Mutations in a helical minibinder modelled against PhnG

The binder covered a surface of PhnG, a phosphonate metabolism protein from Pseudomonadota, made of a sheet of strands and the helices beside it. Hydrophobic and aromatic side chains lay there among many arginines. The starting design was a 66-residue minibinder with two helices joined by a loop. All structures and binding outcomes were computational predictions, and none was measured.

Target sequence: MTPTQRHRVLALTPHTRLLSVWQTLGIQTSHRCVRGPETGMAMVRGRMGGSGSAFNLGEMTLTRASVMLEDGSLGHGWVAGRDQDQAELIALIDACARHESWARRIDTELVEPLAQALEEERAQASRQAAATRVDFFTMVRGE

Starting binder sequence: SSRDWVQRMAKEAIQIIQKYAERIRAAGGALSDEELDDMLDEMWEEMLEAMREMDEMEVRRELRRQ

This is the structural model for those sequences.
Amino acid sequence: MTPTQRHRVLALTPHTRLLSVWQTLGIQTSHRCVRGPETGMAMVRGRMGGSGSAFNLGEMTLTRASVMLEDGSLGHGWVAGRDQDQAELIALIDACARHESWARRIDTELVEPLAQALEEERAQASRQAAATRVDFFTMVRGE
Amino acid sequence: SSRDWVQRMAKEAIQIIQKYAERIRAAGGALSDEELDDMLDEMWEEMLEAMREMDEMEVRRELRRQ
């Protein structure tokens, strides 16, 4: 499993569920935040048609964190929104996954079960997922 | 500042979104639901990889200055 595939599953998982499953792995290590956790906002700007003026399309809120384990292993996490605990937890998991033995356990005991749960939830909420995709394609096509 | 890093990430994300928007337009509406899902997954993975690379480079640069 790639780091980006793992990150997507972790970011889509609610914080309390992610923390609960993470704790069952029993991985004992200390970490420190080397950056964040911190929340920031940016205006998404663009130009429409032949207008010479830039304008705002909306606001984007992101939260990020970077952590370092005692052995110097570095991990990064970020999420849409303001959940600083989630960004830090994702960063911790990312740092631990730099170690192959922990990465294997993380993939099989944490990420794969959560990915399956998310897929089952998507199947049950197919109308909502389809509506979200239609909204994205409308924005992409300029509608 | 905290605003500056979000703006750098947003600019990278916008460039990736525009790239995939052009691919979708070039397909002219011929993509199946499965093909659209695959392209969205690919776009998302590219965005995550770019963000991870930005974070890694920035943090390692900061640590070297210490």
């Amino acid at each position: 499993m790639t780091p980006t595939q793992r990150h997507r599953v972790l970011a889509l998982t609610p914080h309390t569920r992610l923390l609960s499953v993470w704790q069952t792995l029993g991985i004992q290590t200390s970490h420190r935040c080397v950056r964040g956790p911190e929340t920031g906002m940016a205006m998404v700007r663009g130009r429409m048609g032949g207008s010479g003026s830039a304008f705002n399309l909306g606001e984007m809120t992101l939260t990020r964190a970077s952590v370092m384990l005692e052995d110097g292993s570095l991990g990064h996490g970020w999420v849409a929104g303001r959940d600083q605990d989630q960004a830090e937890l994702i960063a911790l998991i990312d740092a631990c996954a730099r170690h192959e033995s922990w990465a294997r356990r993380i993939d099989t005991e944490l990420v794969e079960p959560l990915a399956q749960a998310l897929e089952e939830e998507r199947a049950q909420a197919s109308r909502q997922a389809a509506a979200t995709r239609v909204d994205f394609f409308t924005m992409v096509r300029g509608e | 500042s905290s605003r500056d890093w979000v703006q750098r990430m947003a600019k990278e994300a916008i460039q990736i979104i525009q790239k995939y928007a052009e691919r979708i337009r070039a397909a002219g509406g011929a993509l199946s639901d499965e093909e659209l899902d695959d392209m969205l997954d690919e776009m998302w993975e590219e965005m995550l990889e770019a963000m991870r690379e930005m974070d890694e480079m920035e943090v390692r640069r900061e640590l070297r200055r210490q």

In the starting model, the binder's first helix lay across target Glu38 to Val44 and Leu62. Its second helix ran from target Arg133 and Phe137, past Arg8 and Trp78, to Arg35, Arg64 and His76. Each trial was made on the current lead, initially the starting design, and compared with it.

In trial 1, L40W+E58P came out far behind in the prediction. Binder Leu40 had rested against target Arg133 and Phe137, whereas tryptophan found no stable contact. Binder Glu58 had formed salt bridges with target Arg35 and Arg64, but proline only grazed Arg35. Proline removes the charge and can disrupt a helix, although its share of the loss was not isolated.

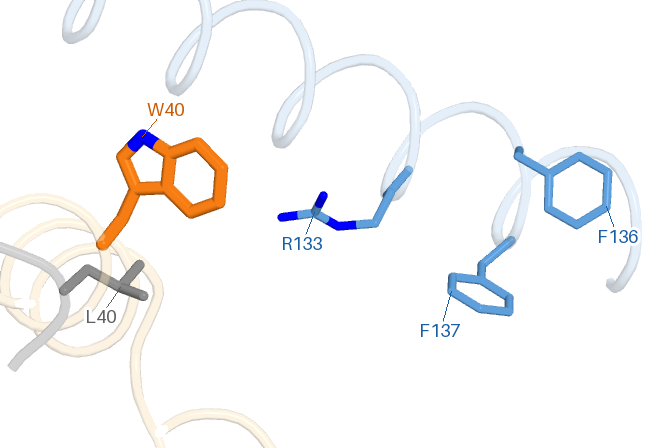
L40W beside target Arg133, Phe136 and Phe137, with the old side chain in gray, the new one in orange and target residues in blue. Only one of the repeated predictions is pictured each time, with dashes for its possible hydrogen bonds; the text follows the consensus of the predictions, so the two can differ.

G29I+E58K, in trial 2, ranked far worse. The complex could not be modelled with confidence, so no new contacts could be read. Binder Gly29, in the loop, had only brushed target Arg141. Lysine at 58 may have been repelled by target Arg35 and Arg64, and the loop may also have missed its flexible glycine.

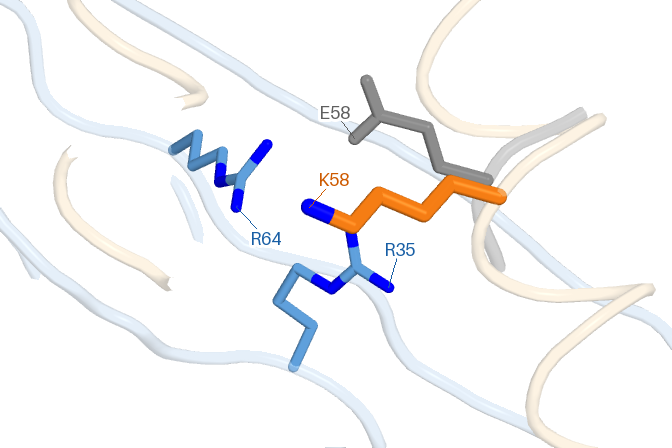
E58K with target Arg35 and Arg64.

Trial 3, V6L+M51F, was predicted to be harmful. Binder Val6 had sat on target Gly40, Met41 and Ala42, and leucine exchanged Ala42 for Leu62. The neighbouring binder Trp5 lost target Leu62 and Thr63 while gaining a hydrogen bond to Glu38. Phenylalanine at 51 lay against target Trp78, as methionine had. The longer side chain at 6 may have fitted poorly against the strand.

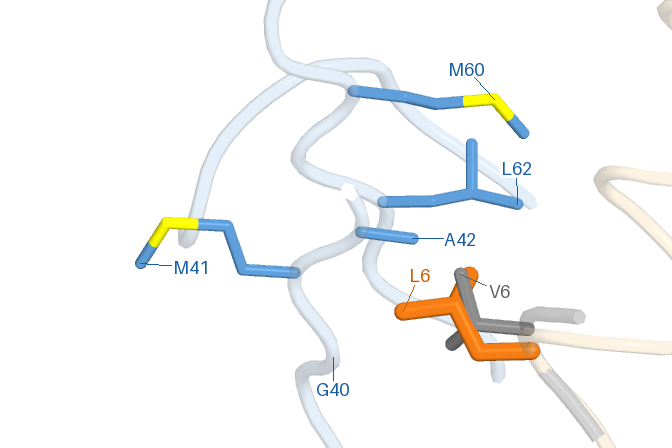
V6L with target Gly40, Met41, Ala42, Met60 and Leu62.

With E56T+V59D, trial 4 ranked far worse. Threonine kept binder Glu56's hydrogen bond to target His76 but lost its packing there and its salt bridge to Arg98. Binder Val59 had packed against target Arg35, Leu74 and His76. Aspartate retained the Leu74 and His76 packing, paired with Arg35 and hydrogen bonded to Ser66 and His76. These additions did not rescue the design, perhaps because partly burying a charge is costly.

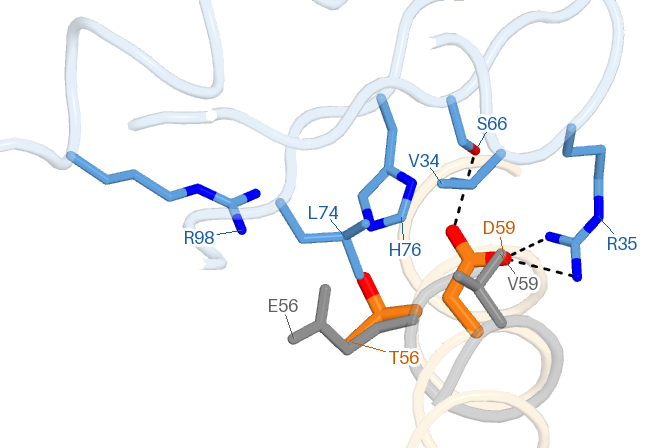
V59D and E56T with target Val34, Arg35, Ser66, Leu74, His76 and Arg98.

V6F+L48I came out behind in the prediction in trial 5. Isoleucine preserved binder Leu48's contacts with target Thr4, His7, Arg8 and Trp78. Phenylalanine at 6 left target Met41 and Ala42 for Thr39 and Leu62, and binder Trp5 lost Glu38, Leu62 and Thr63. Again, a larger residue at 6 appeared to disturb its neighbour.

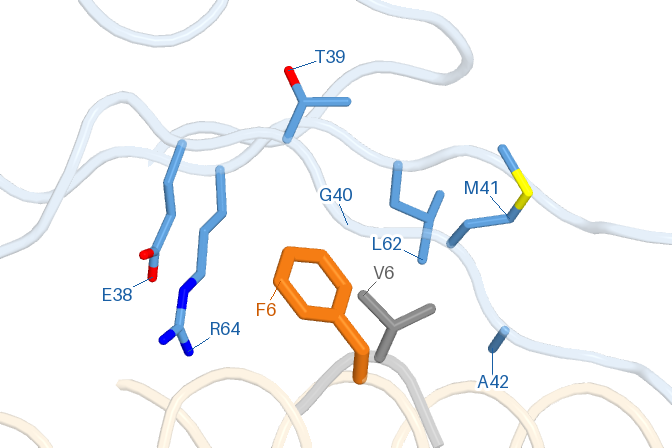
V6F with target Glu38 to Ala42, Leu62 and Arg64.

For V6A+L40E, in trial 6, the ranking was about the same. Alanine stayed on target Gly40 and Met41, and binder Gln7 gained a hydrogen bond to the backbone of target Met43. Glutamate at 40 traded leucine's packing for salt bridges with target Arg122 and Arg133, a plausible exchange on such a basic patch.

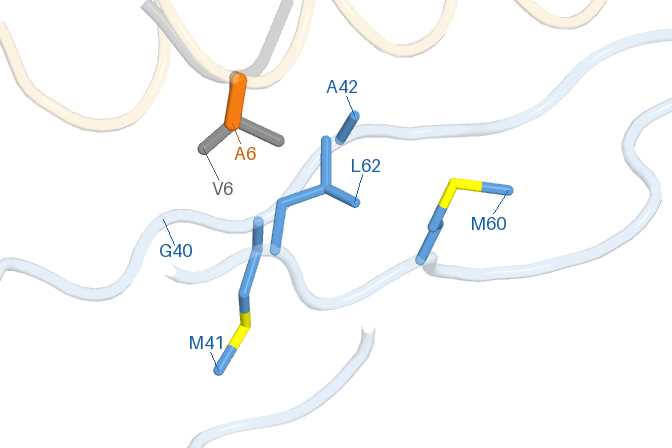
V6A with target Gly40, Met41, Ala42, Met60 and Leu62.

In trial 7, V6P+L40G was predicted to be harmless, though it brought no gain. Proline kept valine's contacts with target Gly40, Met41 and Ala42, and may have been tolerated because it is compact and lay near the start of the helix. Glycine at 40 had no lasting contact, suggesting that leucine's packing there was dispensable.

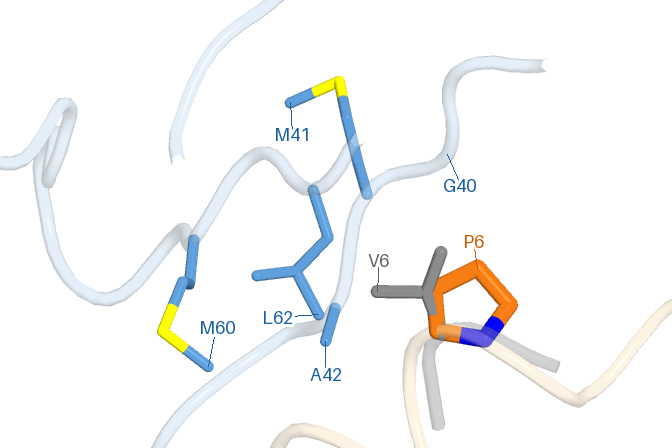
V6P with target Gly40, Met41, Ala42, Met60 and Leu62.

The G29Q+E45A design of trial 8 ranked worse. Glutamine in the binder's loop made no consistent contact. Binder Glu45 had only grazed target Thr4 and Gln5, and alanine still grazed Thr4. Binder Arg52 lost touch with target Pro3, but such small differences did not explain the result.

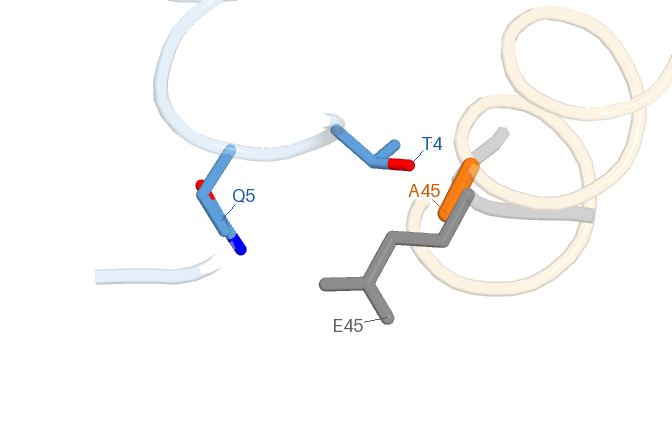
E45A with target Thr4 and Gln5.

Trial 9, M9I+D37L, left the ranking essentially unchanged. Isoleucine, hydrophobic like binder Met9, kept its packing on target Leu62 and Trp78. Leucine at 37 gave up aspartate's salt bridge to target Arg133 and only skimmed Arg122 and Ser126, so that charge pair seemed to contribute little.

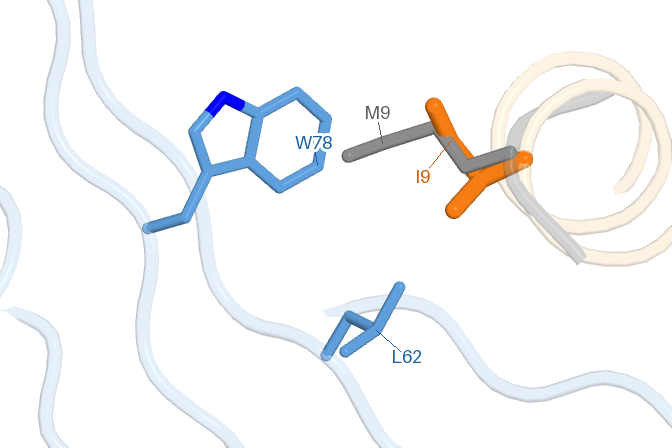
M9I with target Leu62 and Trp78.

V6L+R25I was predicted to be harmful in trial 10. Leucine this time retained target Gly40, Met41 and Ala42, but binder Trp5 lost target Thr63 and binder Ile14 lost target Val44. Binder Arg25 had made glancing contact with target Val140 and Arg141, which isoleucine did not maintain. The result fitted a preference for compact residues at 6, without isolating it.

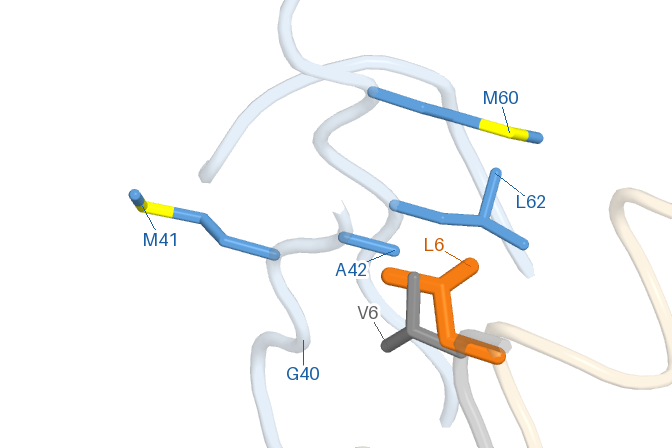
V6L with target Gly40, Met41, Ala42, Met60 and Leu62.

In trial 11, L36R+E56I fell far behind in the prediction. Isoleucine at 56 still leaned on target His76 but could neither hydrogen bond to it nor pair with Arg98. Arginine at 36 lost leucine's contact with target Phe137, and binder Ala21 and Ile24 came away from target Val140 and Phe137, respectively. The interface thus appeared to loosen at both ends.

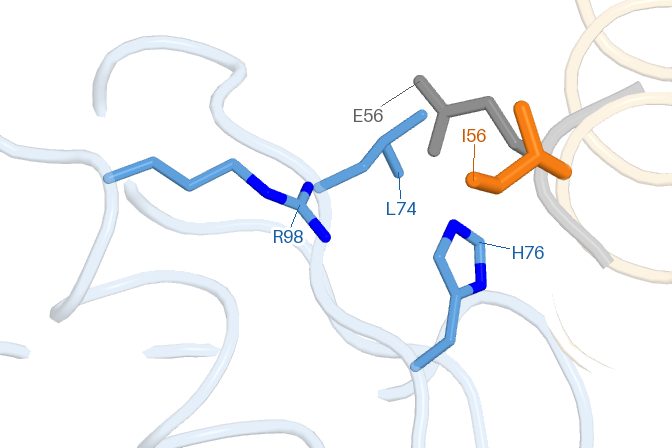
E56I with target Leu74, His76 and Arg98.

L36A+L40I ranked about level with the current lead in trial 12. Alanine at 36 also lost target Phe137, while isoleucine at 40 kept Arg133 and Phe137 and added Phe136. The loss of binder Leu36's contact was therefore unlikely, by itself, to explain the previous trial's large drop.

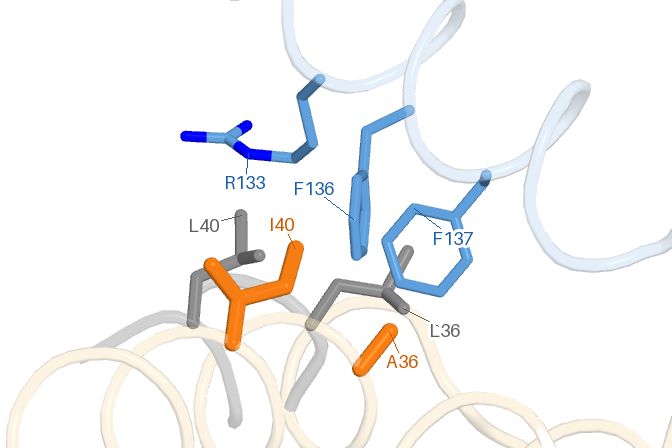
L40I and L36A with target Arg133, Phe136 and Phe137.

Trial 13, D41Y+E56D, ranked worse. Tyrosine replaced binder Asp41's salt bridge to target Arg8 with packing on Arg8 and Arg122. Aspartate at 56 kept the hydrogen bond and packing with target His76 but, being shorter than glutamate, apparently could not reach Arg98. Every replacement of Glu56 had lost that salt bridge, though each came with another mutation.

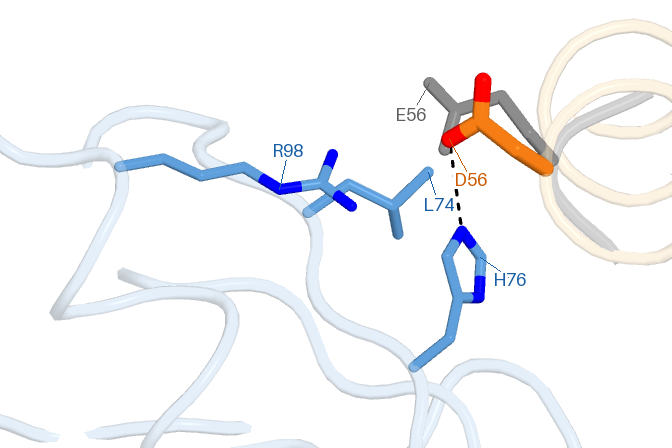
E56D with target Leu74, His76 and Arg98.

In trial 14, L40W+R60I was predicted to be harmful. Tryptophan now lay against target Arg133, Phe136 and Phe137. Isoleucine removed binder Arg60's positive charge from near target Arg98, but also lost its packing on Leu74. Either that loss or the bulk at 40 could have been responsible.

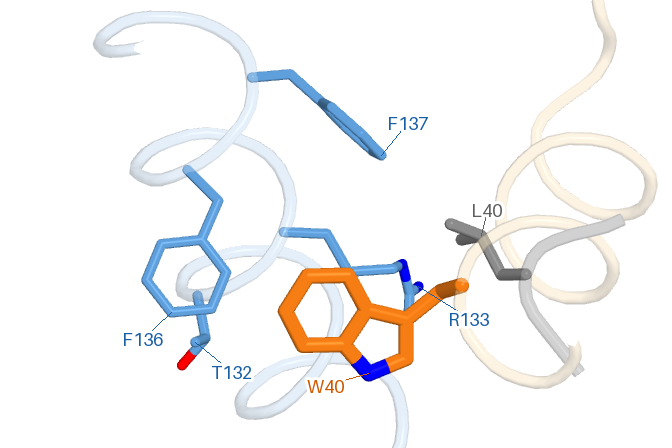
L40W with target Thr132, Arg133, Phe136 and Phe137.

The L40Q+E58R design of trial 15 came out behind in the prediction. Glutamine packed against and hydrogen bonded to target Arg133 but left Phe137. Arginine at 58 lost glutamate's salt bridges and only brushed target Arg35. Since even glycine had been tolerated at 40, the charge reversal was the likelier cause.

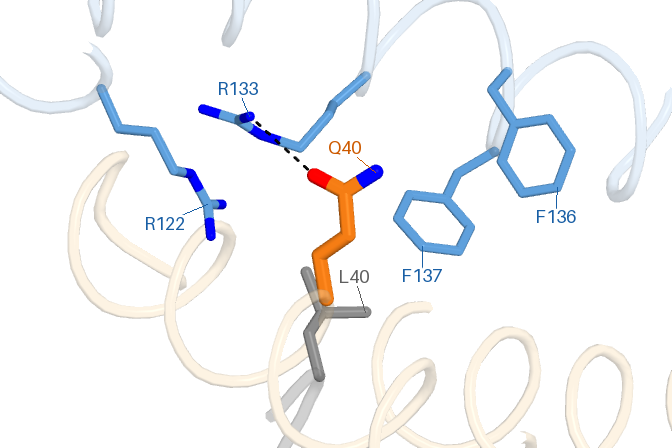
L40Q with target Arg122, Arg133, Phe136 and Phe137.

In trial 16, R52I+D55S ranked better and became the current lead. Binder Arg52 had touched target Pro3 and paired with Asp94, but lay close to the like charges of Arg6 and Arg98. Isoleucine packed on target His7 instead. Serine gave up binder Asp55's salt bridges to target Arg35 and Arg64, stayed against His76 and hydrogen bonded to Trp78. Binder Met51 gained packing on target Leu62 and a backbone hydrogen bond to Trp78. Reduced repulsion and a closer fit around Trp78 may both have helped.

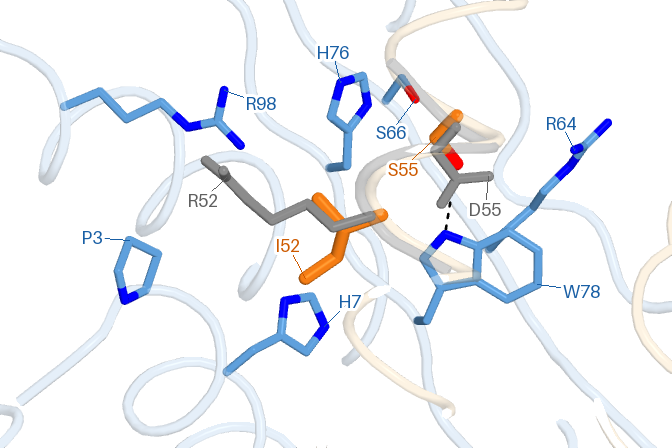
R52I and D55S with target Pro3, His7, Arg64, Ser66, His76, Trp78 and Arg98.

Trial 17 added L48A+I52W to that design, came out ahead in the prediction and became the current lead. Tryptophan left target His7 to pack on His76 and Arg98 and hydrogen bond to Asp94. Its ring suited the flat histidine and arginine groups, and it could engage the aspartate without a positive charge. Alanine at 48 touched target Thr4 and His7 rather than His7 and Arg8, perhaps making room. The binder also shifted: its Trp5 lost target Glu38, Thr39 and Gly40, while its Ser2 gained hydrogen bonds to Glu38 and Arg64. Neither mutation could be credited alone.

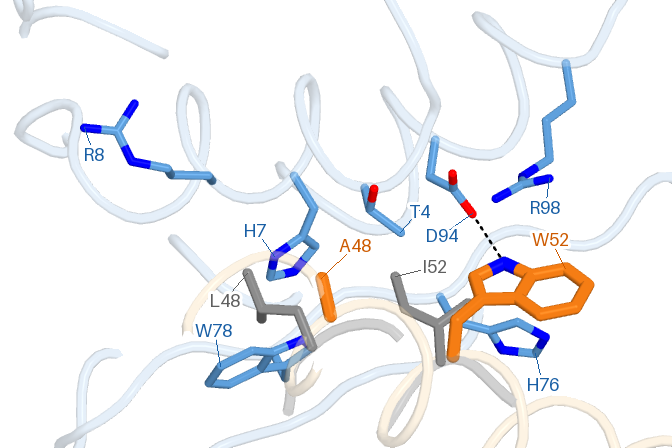
I52W and L48A with target Thr4, His7, Arg8, His76, Trp78, Asp94 and Arg98.

The best design overall carried L48A+R52W+D55S. It ranked far better than the start, and its interface was predicted with confidence.

Final binder sequence: SSRDWVQRMAKEAIQIIQKYAERIRAAGGALSDEELDDMLDEMWEEMAEAMWEMSEMEVRRELRRQ

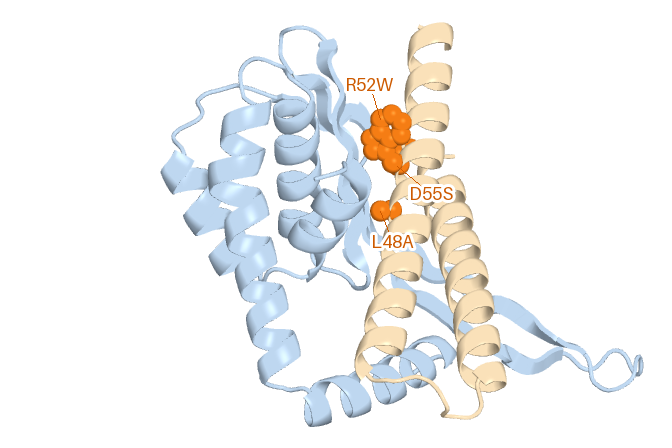
The whole final complex, with the target in pale blue, the binder in pale orange and side chains that differ from the start as orange spheres.

The predictions favored a binder anchored around target His76 and Trp78. At binder position 52 they preferred an uncharged side chain, best of all tryptophan accompanied by alanine at 48 and serine at 55. Binder Trp44, Met47 and Met51 covered target Trp78 in the final model, and Val59 and Arg60 covered Leu74. Glutamate was favored at 58, facing target Arg35 and Arg64. It was also favored at 56, although in the final model it hydrogen bonded to His76 without the Arg98 salt bridge.

On the first helix, the predictions favored a compact residue at 6 against target Gly40, with hydrophobic residues at 9 and 14 along the sheet. Positions 36, 37 and 40, near target Arg133 and Phe137, were more tolerant. Because mutations came in pairs, the cautions remain inferences: the predictions argued against bulk at 6 or 40, a positive charge or proline at 58, replacement of Glu56, and aspartate at 59.